Refining an antibody against a mycobacterial ANTAR domain protein

The antibody covered a surface of helices and loops on an ANTAR domain-containing protein from Mycobacterium. Its heavy chain (HC) lay over a largely hydrophobic patch, its light chain (LC) met a loop histidine and an acidic stretch, and both reached a helical glutamate.

Target: MNCGEYSDARIFDVAKGVLIAKLGCSLDEALAELVRVAERHHVGVLALARALVYLASPALQHDRDDDAAQAAIAEFGELFSAHRHRVAGP

Starting antibody Fv: VH: EVQLVQSGAEVKKPGASVKVSCKASGYTFIISSMHWVRQAPGQGLEWIGGILPLFDRTFYRRKFQGRVTMTADTSTSTVYMELSSLRSEDTAVYYCARWGLDSPTLDYWGQGTLVTVSS VL: DVQVTQSPSSLSASVGDRVTITCRSSESVKNPVGTDRLSWYLHKPGKAPQLLIYEASNRASGVPDRFSGSGSGTDFTLTISSLQPEDFATYYCQQNKGRPYTFGQGTKVEIK

Computed backbone of the complex, before any changes:
Amino acid sequence: MNCGEYSDARIFDVAKGVLIAKLGCSLDEALAELVRVAERHHVGVLALARALVYLASPALQHDRDDDAAQAAIAEFGELFSAHRHRVAGP
Amino acid sequence: EVQLVQSGAEVKKPGASVKVSCKASGYTFIISSMHWVRQAPGQGLEWIGGILPLFDRTFYRRKFQGRVTMTADTSTSTVYMELSSLRSEDTAVYYCARWGLDSPTLDYWGQGTLVTVSS
Amino acid sequence: DVQVTQSPSSLSASVGDRVTITCRSSESVKNPVGTDRLSWYLHKPGKAPQLLIYEASNRASGVPDRFSGSGSGTDFTLTISSLQPEDFATYYCQQNKGRPYTFGQGTKVEIK
């Protein structure tokens, strides 16, 4: 599955939704965080948004090793670490 | 479709200032940085600096620090670059260019604005 | 600051020729995750520069497949496999690993 097949607006909205759910922030705060992280890492904000969606979906086996993926892991990875331990089961 | 439309050509005297505009359309203006690049006659491309409109955060190449000011008007999706204390070597075509939403580089460019500095 | 140097400064070629332009940076433009932050642009007088290649080898949207980029670290190549009339222009490489972003001095490709 390739998130690049979704419209820019859709993938960006999904990424904002992930941040709202994990951080309990406002929509404007989620937007600002995506832009801030993208600027800090010199990556495209839409590429970062895709990377965050992949990071948030443990069922996806898409392991992208690009700048945006590494930025998402560095800045948002801790939001999902406990998820993997708790849902690992039989 | 992404478009960057710049203001028209300017003729200035040494010591004056010039303010060039770049109006963006076809994408969400505030989520990516806008950059300025110039080309003097017979010369290559030179990066001047940029602005991230969401935070009004600017970053200038050191040689232009103190002479350049970049601003953004989010209500009109327009960035401005003002260069002061003009000299003849500032004669150039000035381009705005967007930082890509996916590609980490300058992906769309304005048509250019010729600024001529002459006595 | 990262210096970026192109070779040659100019060349003459005919339609259909294979053209190779090289770009060398004074330090690696590879970021910590291994991505080469090297772009190629095409520029004609009176026109906006056009992005051709980003991250050393990725073609920008709408760019014909006769354009290809290769290389890593400090040494990069733009290849035009079969030169077309619209390809006579000046070509620039640019590093964007870090600010200030810097361009090569350009390579003018002229009709023979």

All structures and binding effects here were computed, and none was tested by experiment. Numbering runs sequentially along each chain, and residues without an HC or LC label belong to the target.

1. HC D102T was predicted to strengthen binding. In CDR-H3, HC Asp102 had formed a salt bridge with Arg50 but also sat near the like charge of Asp8. The neutral threonine only grazed Asp8, Gly44, Leu46 and Ala47, so relief from repulsion may have outweighed the lost bridge. The change was carried forward.

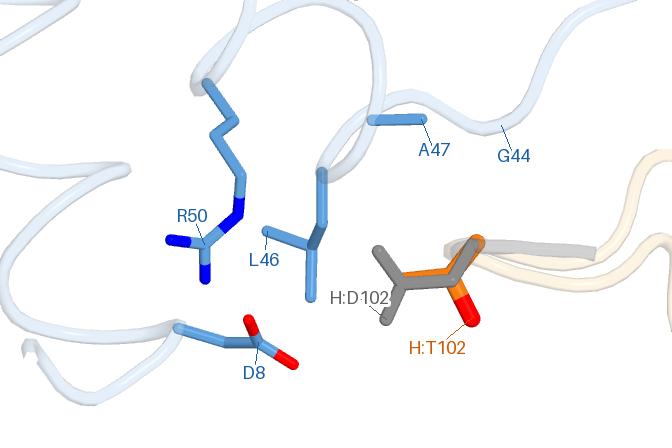
HC D102T, with the old side chain in gray, the new in orange, and target residues including Asp8, Leu46 and Arg50 in blue. Each close-up shows one of several predicted models, with close polar atoms joined by dashes; the text follows the consensus of the predictions, so the two can differ.

2. HC I31L ranked about level with the best design so far. This CDR-H1 isoleucine had rested against Val35 and Val45, whereas leucine met the target's Phe12, Leu31 and Val45. One set of hydrophobic contacts apparently served as well as the other, and isoleucine stayed.

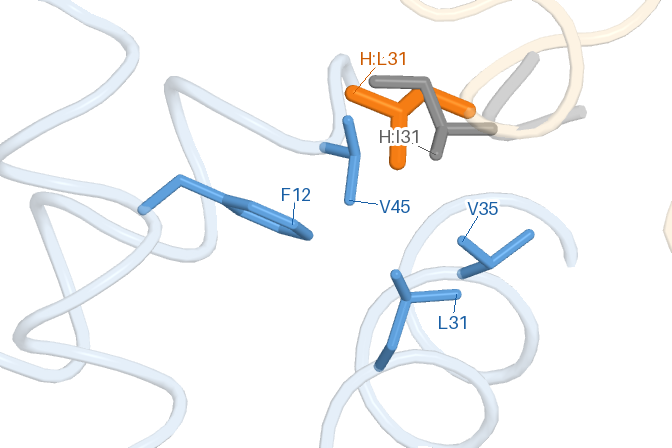
HC I31L beside the target's Phe12, Leu31, Val35 and Val45.

3. HC L54P was predicted to weaken binding sharply. The CDR-H2 leucine had covered Ala32 and Val35, and the candidate could not be placed reliably on the target. Proline restricts the backbone and may have distorted the loop while removing that packing. Leucine was retained.

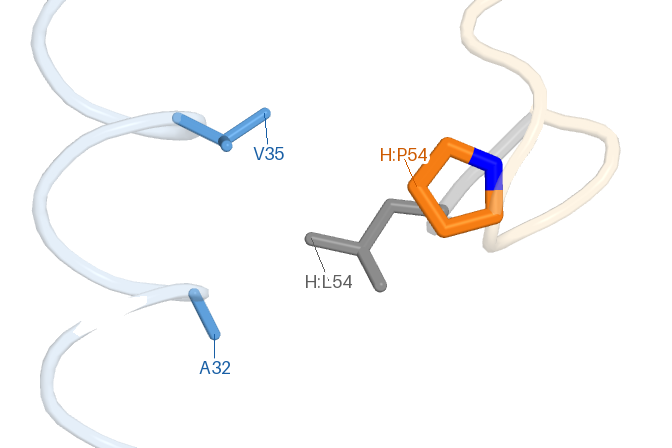
HC L54P laid onto the earlier design's pose, near Ala32 and Val35.

4. With HC L101E, the candidate ranked far lower and was dropped. HC Leu101 in CDR-H3 had packed against Leu46 and made backbone-to-backbone hydrogen bonds with Val45, Leu46 and Ala47. No dependable pose emerged for glutamate, whose charge would plausibly be costly to bury against these nonpolar residues.

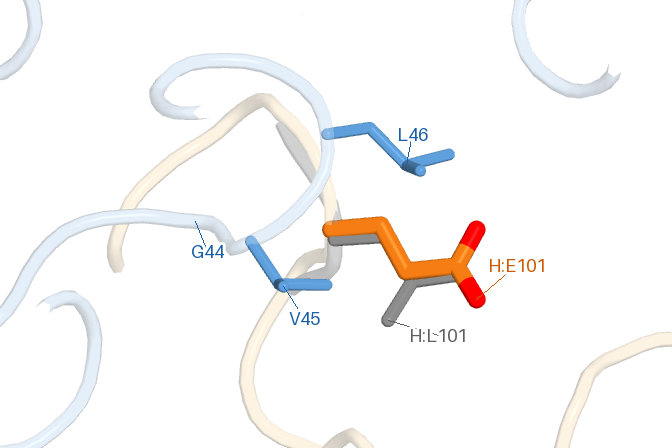
HC L101E with Gly44, Val45 and Leu46.

5. LC N31S and LC V33G, both in CDR-L1, were together expected to help. Serine preserved the asparagine's hydrogen bond to Asp67. Valine had pressed against Asp67 and Gln70, while glycine merely brushed them and Asp65. Reduced contact did not readily explain the gain, and neither change could be credited alone. Both were kept.

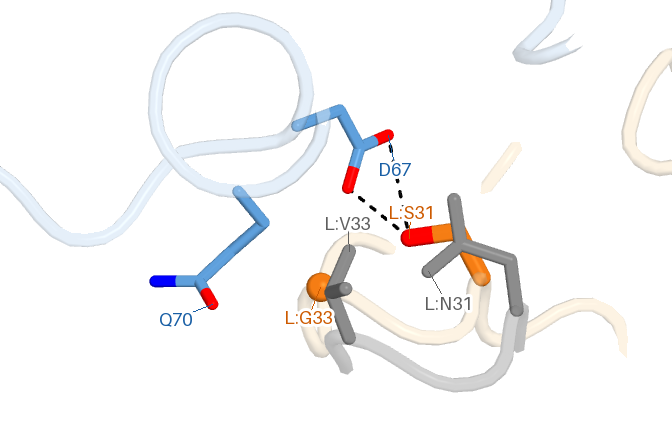
LC N31S and LC V33G near Asp67 and Gln70.

6. LC G98E left predicted binding essentially unchanged. The CDR-L3 glycine had scarcely reached His42, and glutamate found no lasting partner, suggesting that it lay outside the interface. The change was not adopted.

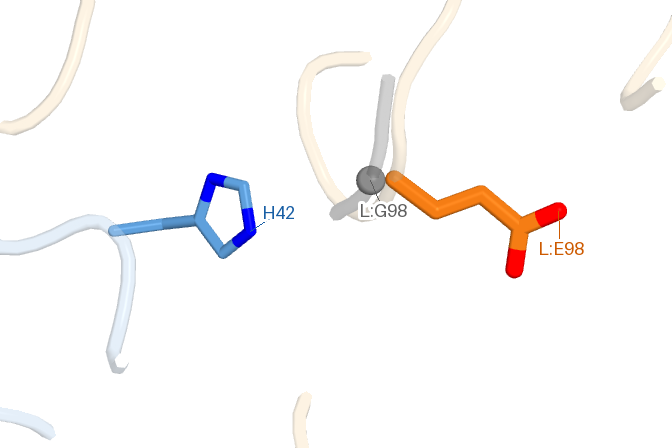
LC G98E shown with His42.

7. LC G33D was predicted to diminish binding greatly. Where glycine had made only glancing contact, aspartate packed against Asp66, Asp67 and Gln70 and hydrogen-bonded to the Asp67 backbone. It also brought a negative charge close to Asp67, and repulsion probably outweighed the added contacts. Glycine stayed.

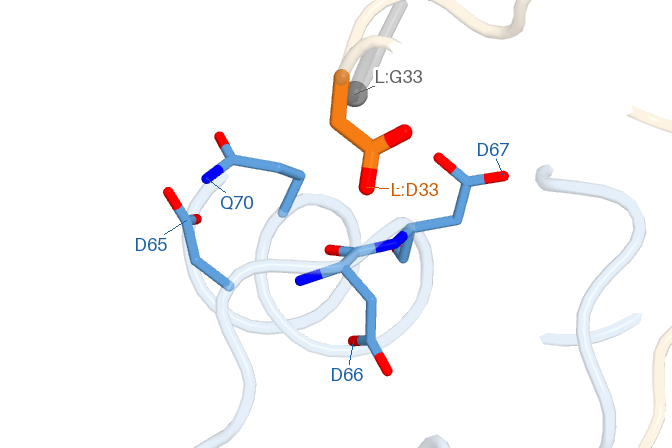
LC G33D beside Asp65, Asp66, Asp67 and Gln70.

8. The candidate combining HC P104L and LC G33Y ranked far lower. The CDR-H3 proline had lightly touched His42, Val43 and Gly44, and the glycine had skimmed the acidic stretch. Added bulk or altered loop shape could have been responsible, but without a trustworthy pose the cause remained open. Both changes were discarded.

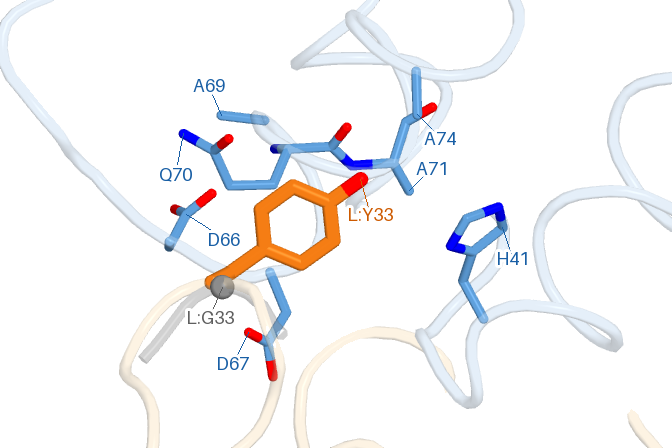
LC G33Y laid onto the earlier design's pose, near His41, Asp67 and Gln70.

9. HC L52K was expected to hurt substantially. The CDR-H2 leucine had lain against Val35 and Glu39. Lysine gained a salt bridge to Glu39 but gave up Val35, and LC Arg99 and LC Tyr101 lost their packing against His42. The new charge pair seemed a poor trade for that fit, and leucine remained.

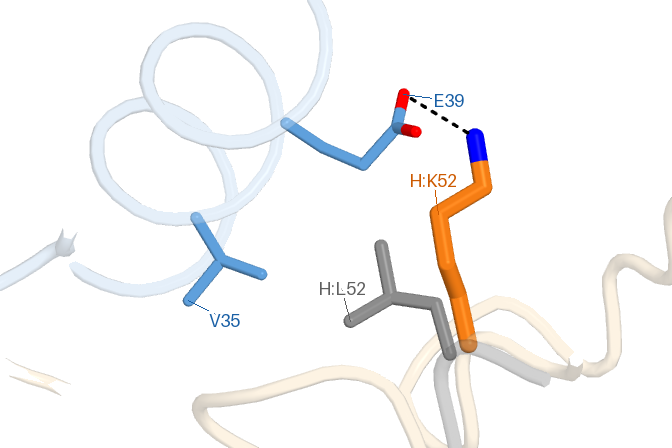
HC L52K with Val35 and Glu39.

10. With HC S33L in CDR-H1 and HC F59N in CDR-H2, the antibody was predicted to bind much worse. Leucine reached Glu39 where serine had had no stable contact, while asparagine lost phenylalanine's faint touch on it. LC Gly33 gained a backbone hydrogen bond to Asp67, but HC Ile31 left Phe12 and LC Arg37 lost its bond to the His41 backbone. The interface may have shifted through either change, and neither was kept.

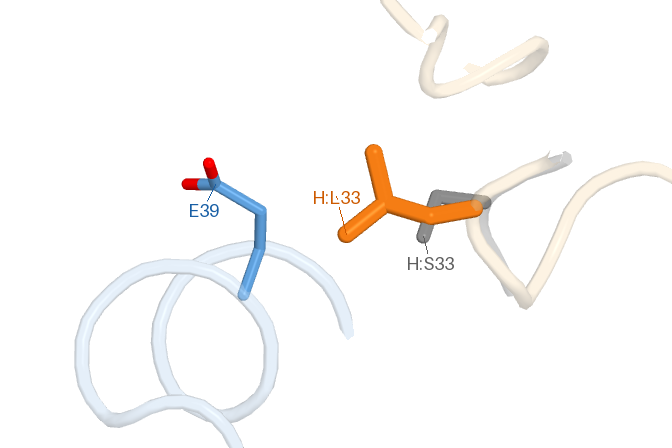
HC S33L beside Glu39.

11. LC T35S with LC R99S ranked lower and was set aside. In CDR-L1, serine kept threonine's hydrogen bond to Asp67 but not its packing. In CDR-L3, serine lost arginine's salt bridge to Glu39 and contact with His42. LC Tyr101 packing on His42 and the LC Arg37 bond to His41 also disappeared, losses that a new LC Gly33 backbone bond to Asp67 apparently could not offset.

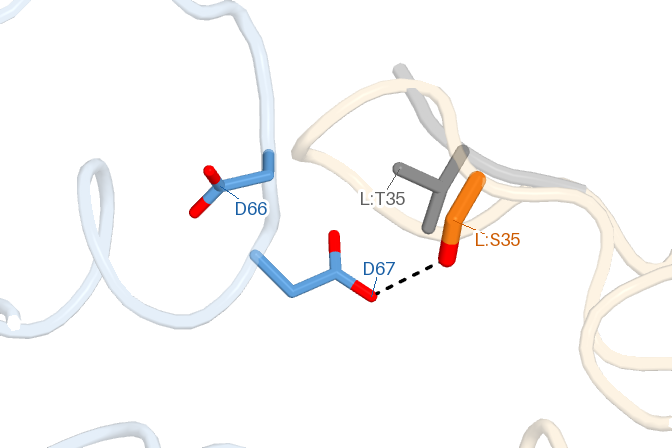
LC T35S near Asp66 and Asp67.

12. LC R37Q was predicted to weaken binding. This CDR-L1 arginine had hydrogen-bonded to the His41 and His42 backbones, leaned on His42 and formed a salt bridge with Asp67. Glutamine managed only a hydrogen bond to Asp67, and LC Arg99 and LC Tyr101 no longer packed against His42. Arginine's reach and charge probably both mattered, and it was retained.

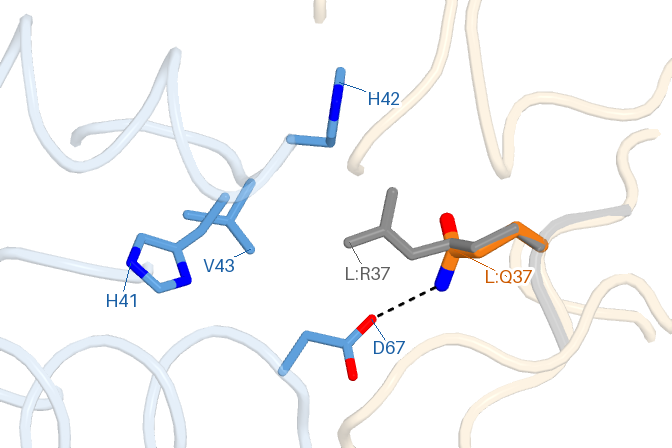
LC R37Q with His41, His42, Val43 and Asp67.

13. LC T35S alone ranked about the same as the best design so far and was not adopted. The hydrogen bond to Asp67 again survived, while packing there and the LC Arg37 bond to His41 were lost. These losses seemed cheap, pointing to LC R99S as the likely liability in candidate 11.

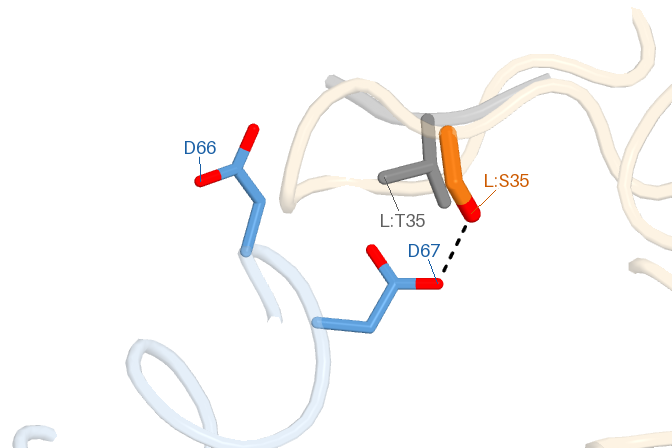
LC T35S beside Asp66 and Asp67.

14. LC S31N and LC R99Y were jointly predicted to boost binding. The restored asparagine kept the hydrogen bond to Asp67 and added packing. Tyrosine replaced arginine's salt bridge to Glu39 with a hydrogen bond and still lay against His42. Hydrogen bonds from HC Leu101 to Ala47 and LC Arg37 to His41 were lost. A closer fit at Asp67 or an aromatic partner for His42 may have more than compensated. Both changes were carried forward.

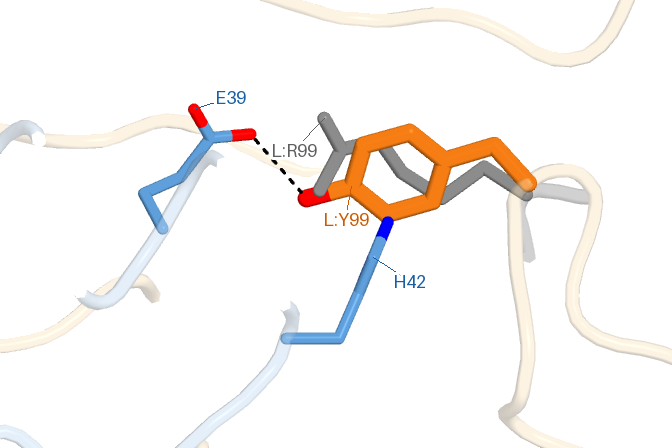
LC R99Y with Glu39 and His42.

15. LC G98Y was expected to hurt. Glycine had just grazed His42, tyrosine made no persistent target contact, and HC Leu101 regained its backbone bond to Ala47. These contacts did not explain the decline. Glycine stayed.

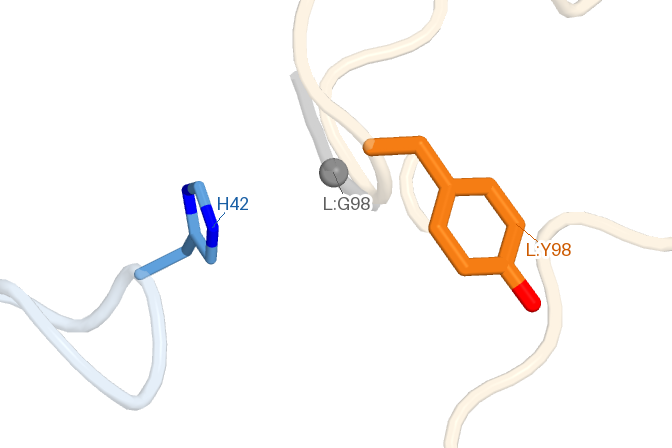
LC G98Y shown with His42.

16. Pairing LC R37H with LC Y99N gave a candidate that ranked far lower. Histidine still touched His42 but lost arginine's bond to that backbone and its hold on Asp67. Asparagine lost tyrosine's contacts with Glu39 and His42. HC Phe59 also left Glu39, and HC Trp99 lost its bond to the Val43 backbone. Together these losses probably outweighed a new LC Asn31 bond to the His41 backbone and the separation of LC Glu55 from the like-charged Asp67. Neither change was kept.

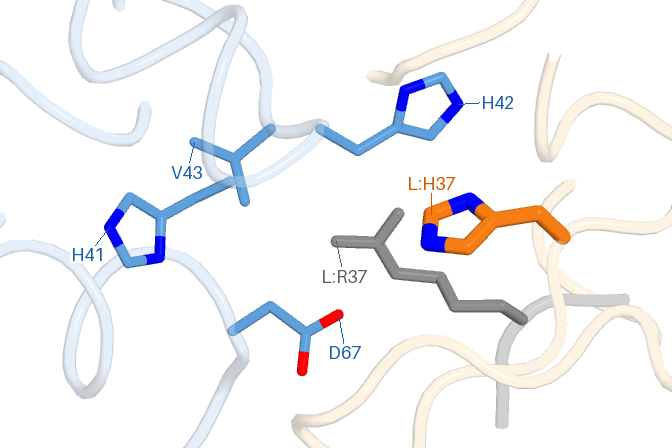
LC R37H with His41, His42, Val43 and Asp67.

Candidate 14 was the best design overall. It ranked far higher than the start and had a confidently modelled interface. With LC Asn31 restored, its net changes were HC D102T, LC V33G and LC R99Y.

Final antibody Fv: VH: EVQLVQSGAEVKKPGASVKVSCKASGYTFIISSMHWVRQAPGQGLEWIGGILPLFDRTFYRRKFQGRVTMTADTSTSTVYMELSSLRSEDTAVYYCARWGLTSPTLDYWGQGTLVTVSS VL: DVQVTQSPSSLSASVGDRVTITCRSSESVKNPGGTDRLSWYLHKPGKAPQLLIYEASNRASGVPDRFSGSGSGTDFTLTISSLQPEDFATYYCQQNKGYPYTFGQGTKVEIK

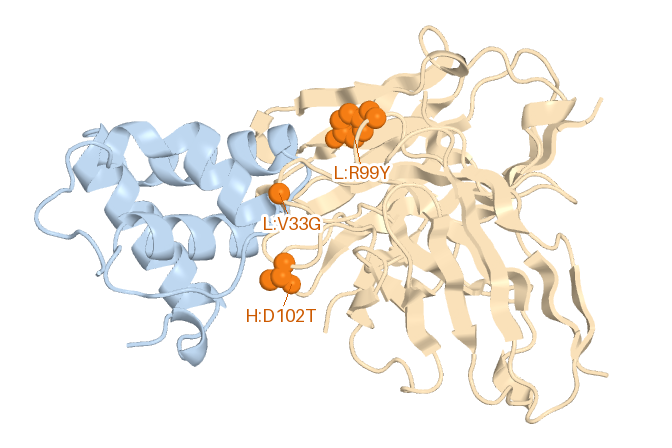
The final complex, with the target in pale blue, the antibody in pale orange and side chains differing from the start as orange spheres.

On the heavy chain, the predictions favored nonpolar side chains over the target's helices: leucines at HC 52 and 54 around Val35, leucine at HC 101 against Leu46, and isoleucine or leucine at HC 31. Near Asp8, they preferred neutral threonine to aspartate at HC 102. HC Phe55, HC Arg57, HC Trp99 and LC Tyr101 also supported the modelled interface but were never varied.

On the light chain, the predictions favored arginine at LC 37, spanning His42 and Asp67, and a side chain at LC 99 able to reach both Glu39 and His42, tyrosine in the best design. Small hydrogen-bonding residues at LC 31 and 35 suited Asp67, alongside glycine at LC 33. The predictions argued against charge at HC 52 or 101, proline at HC 54, tyrosine at LC 98, and an acidic residue at LC 33 facing the target's aspartates.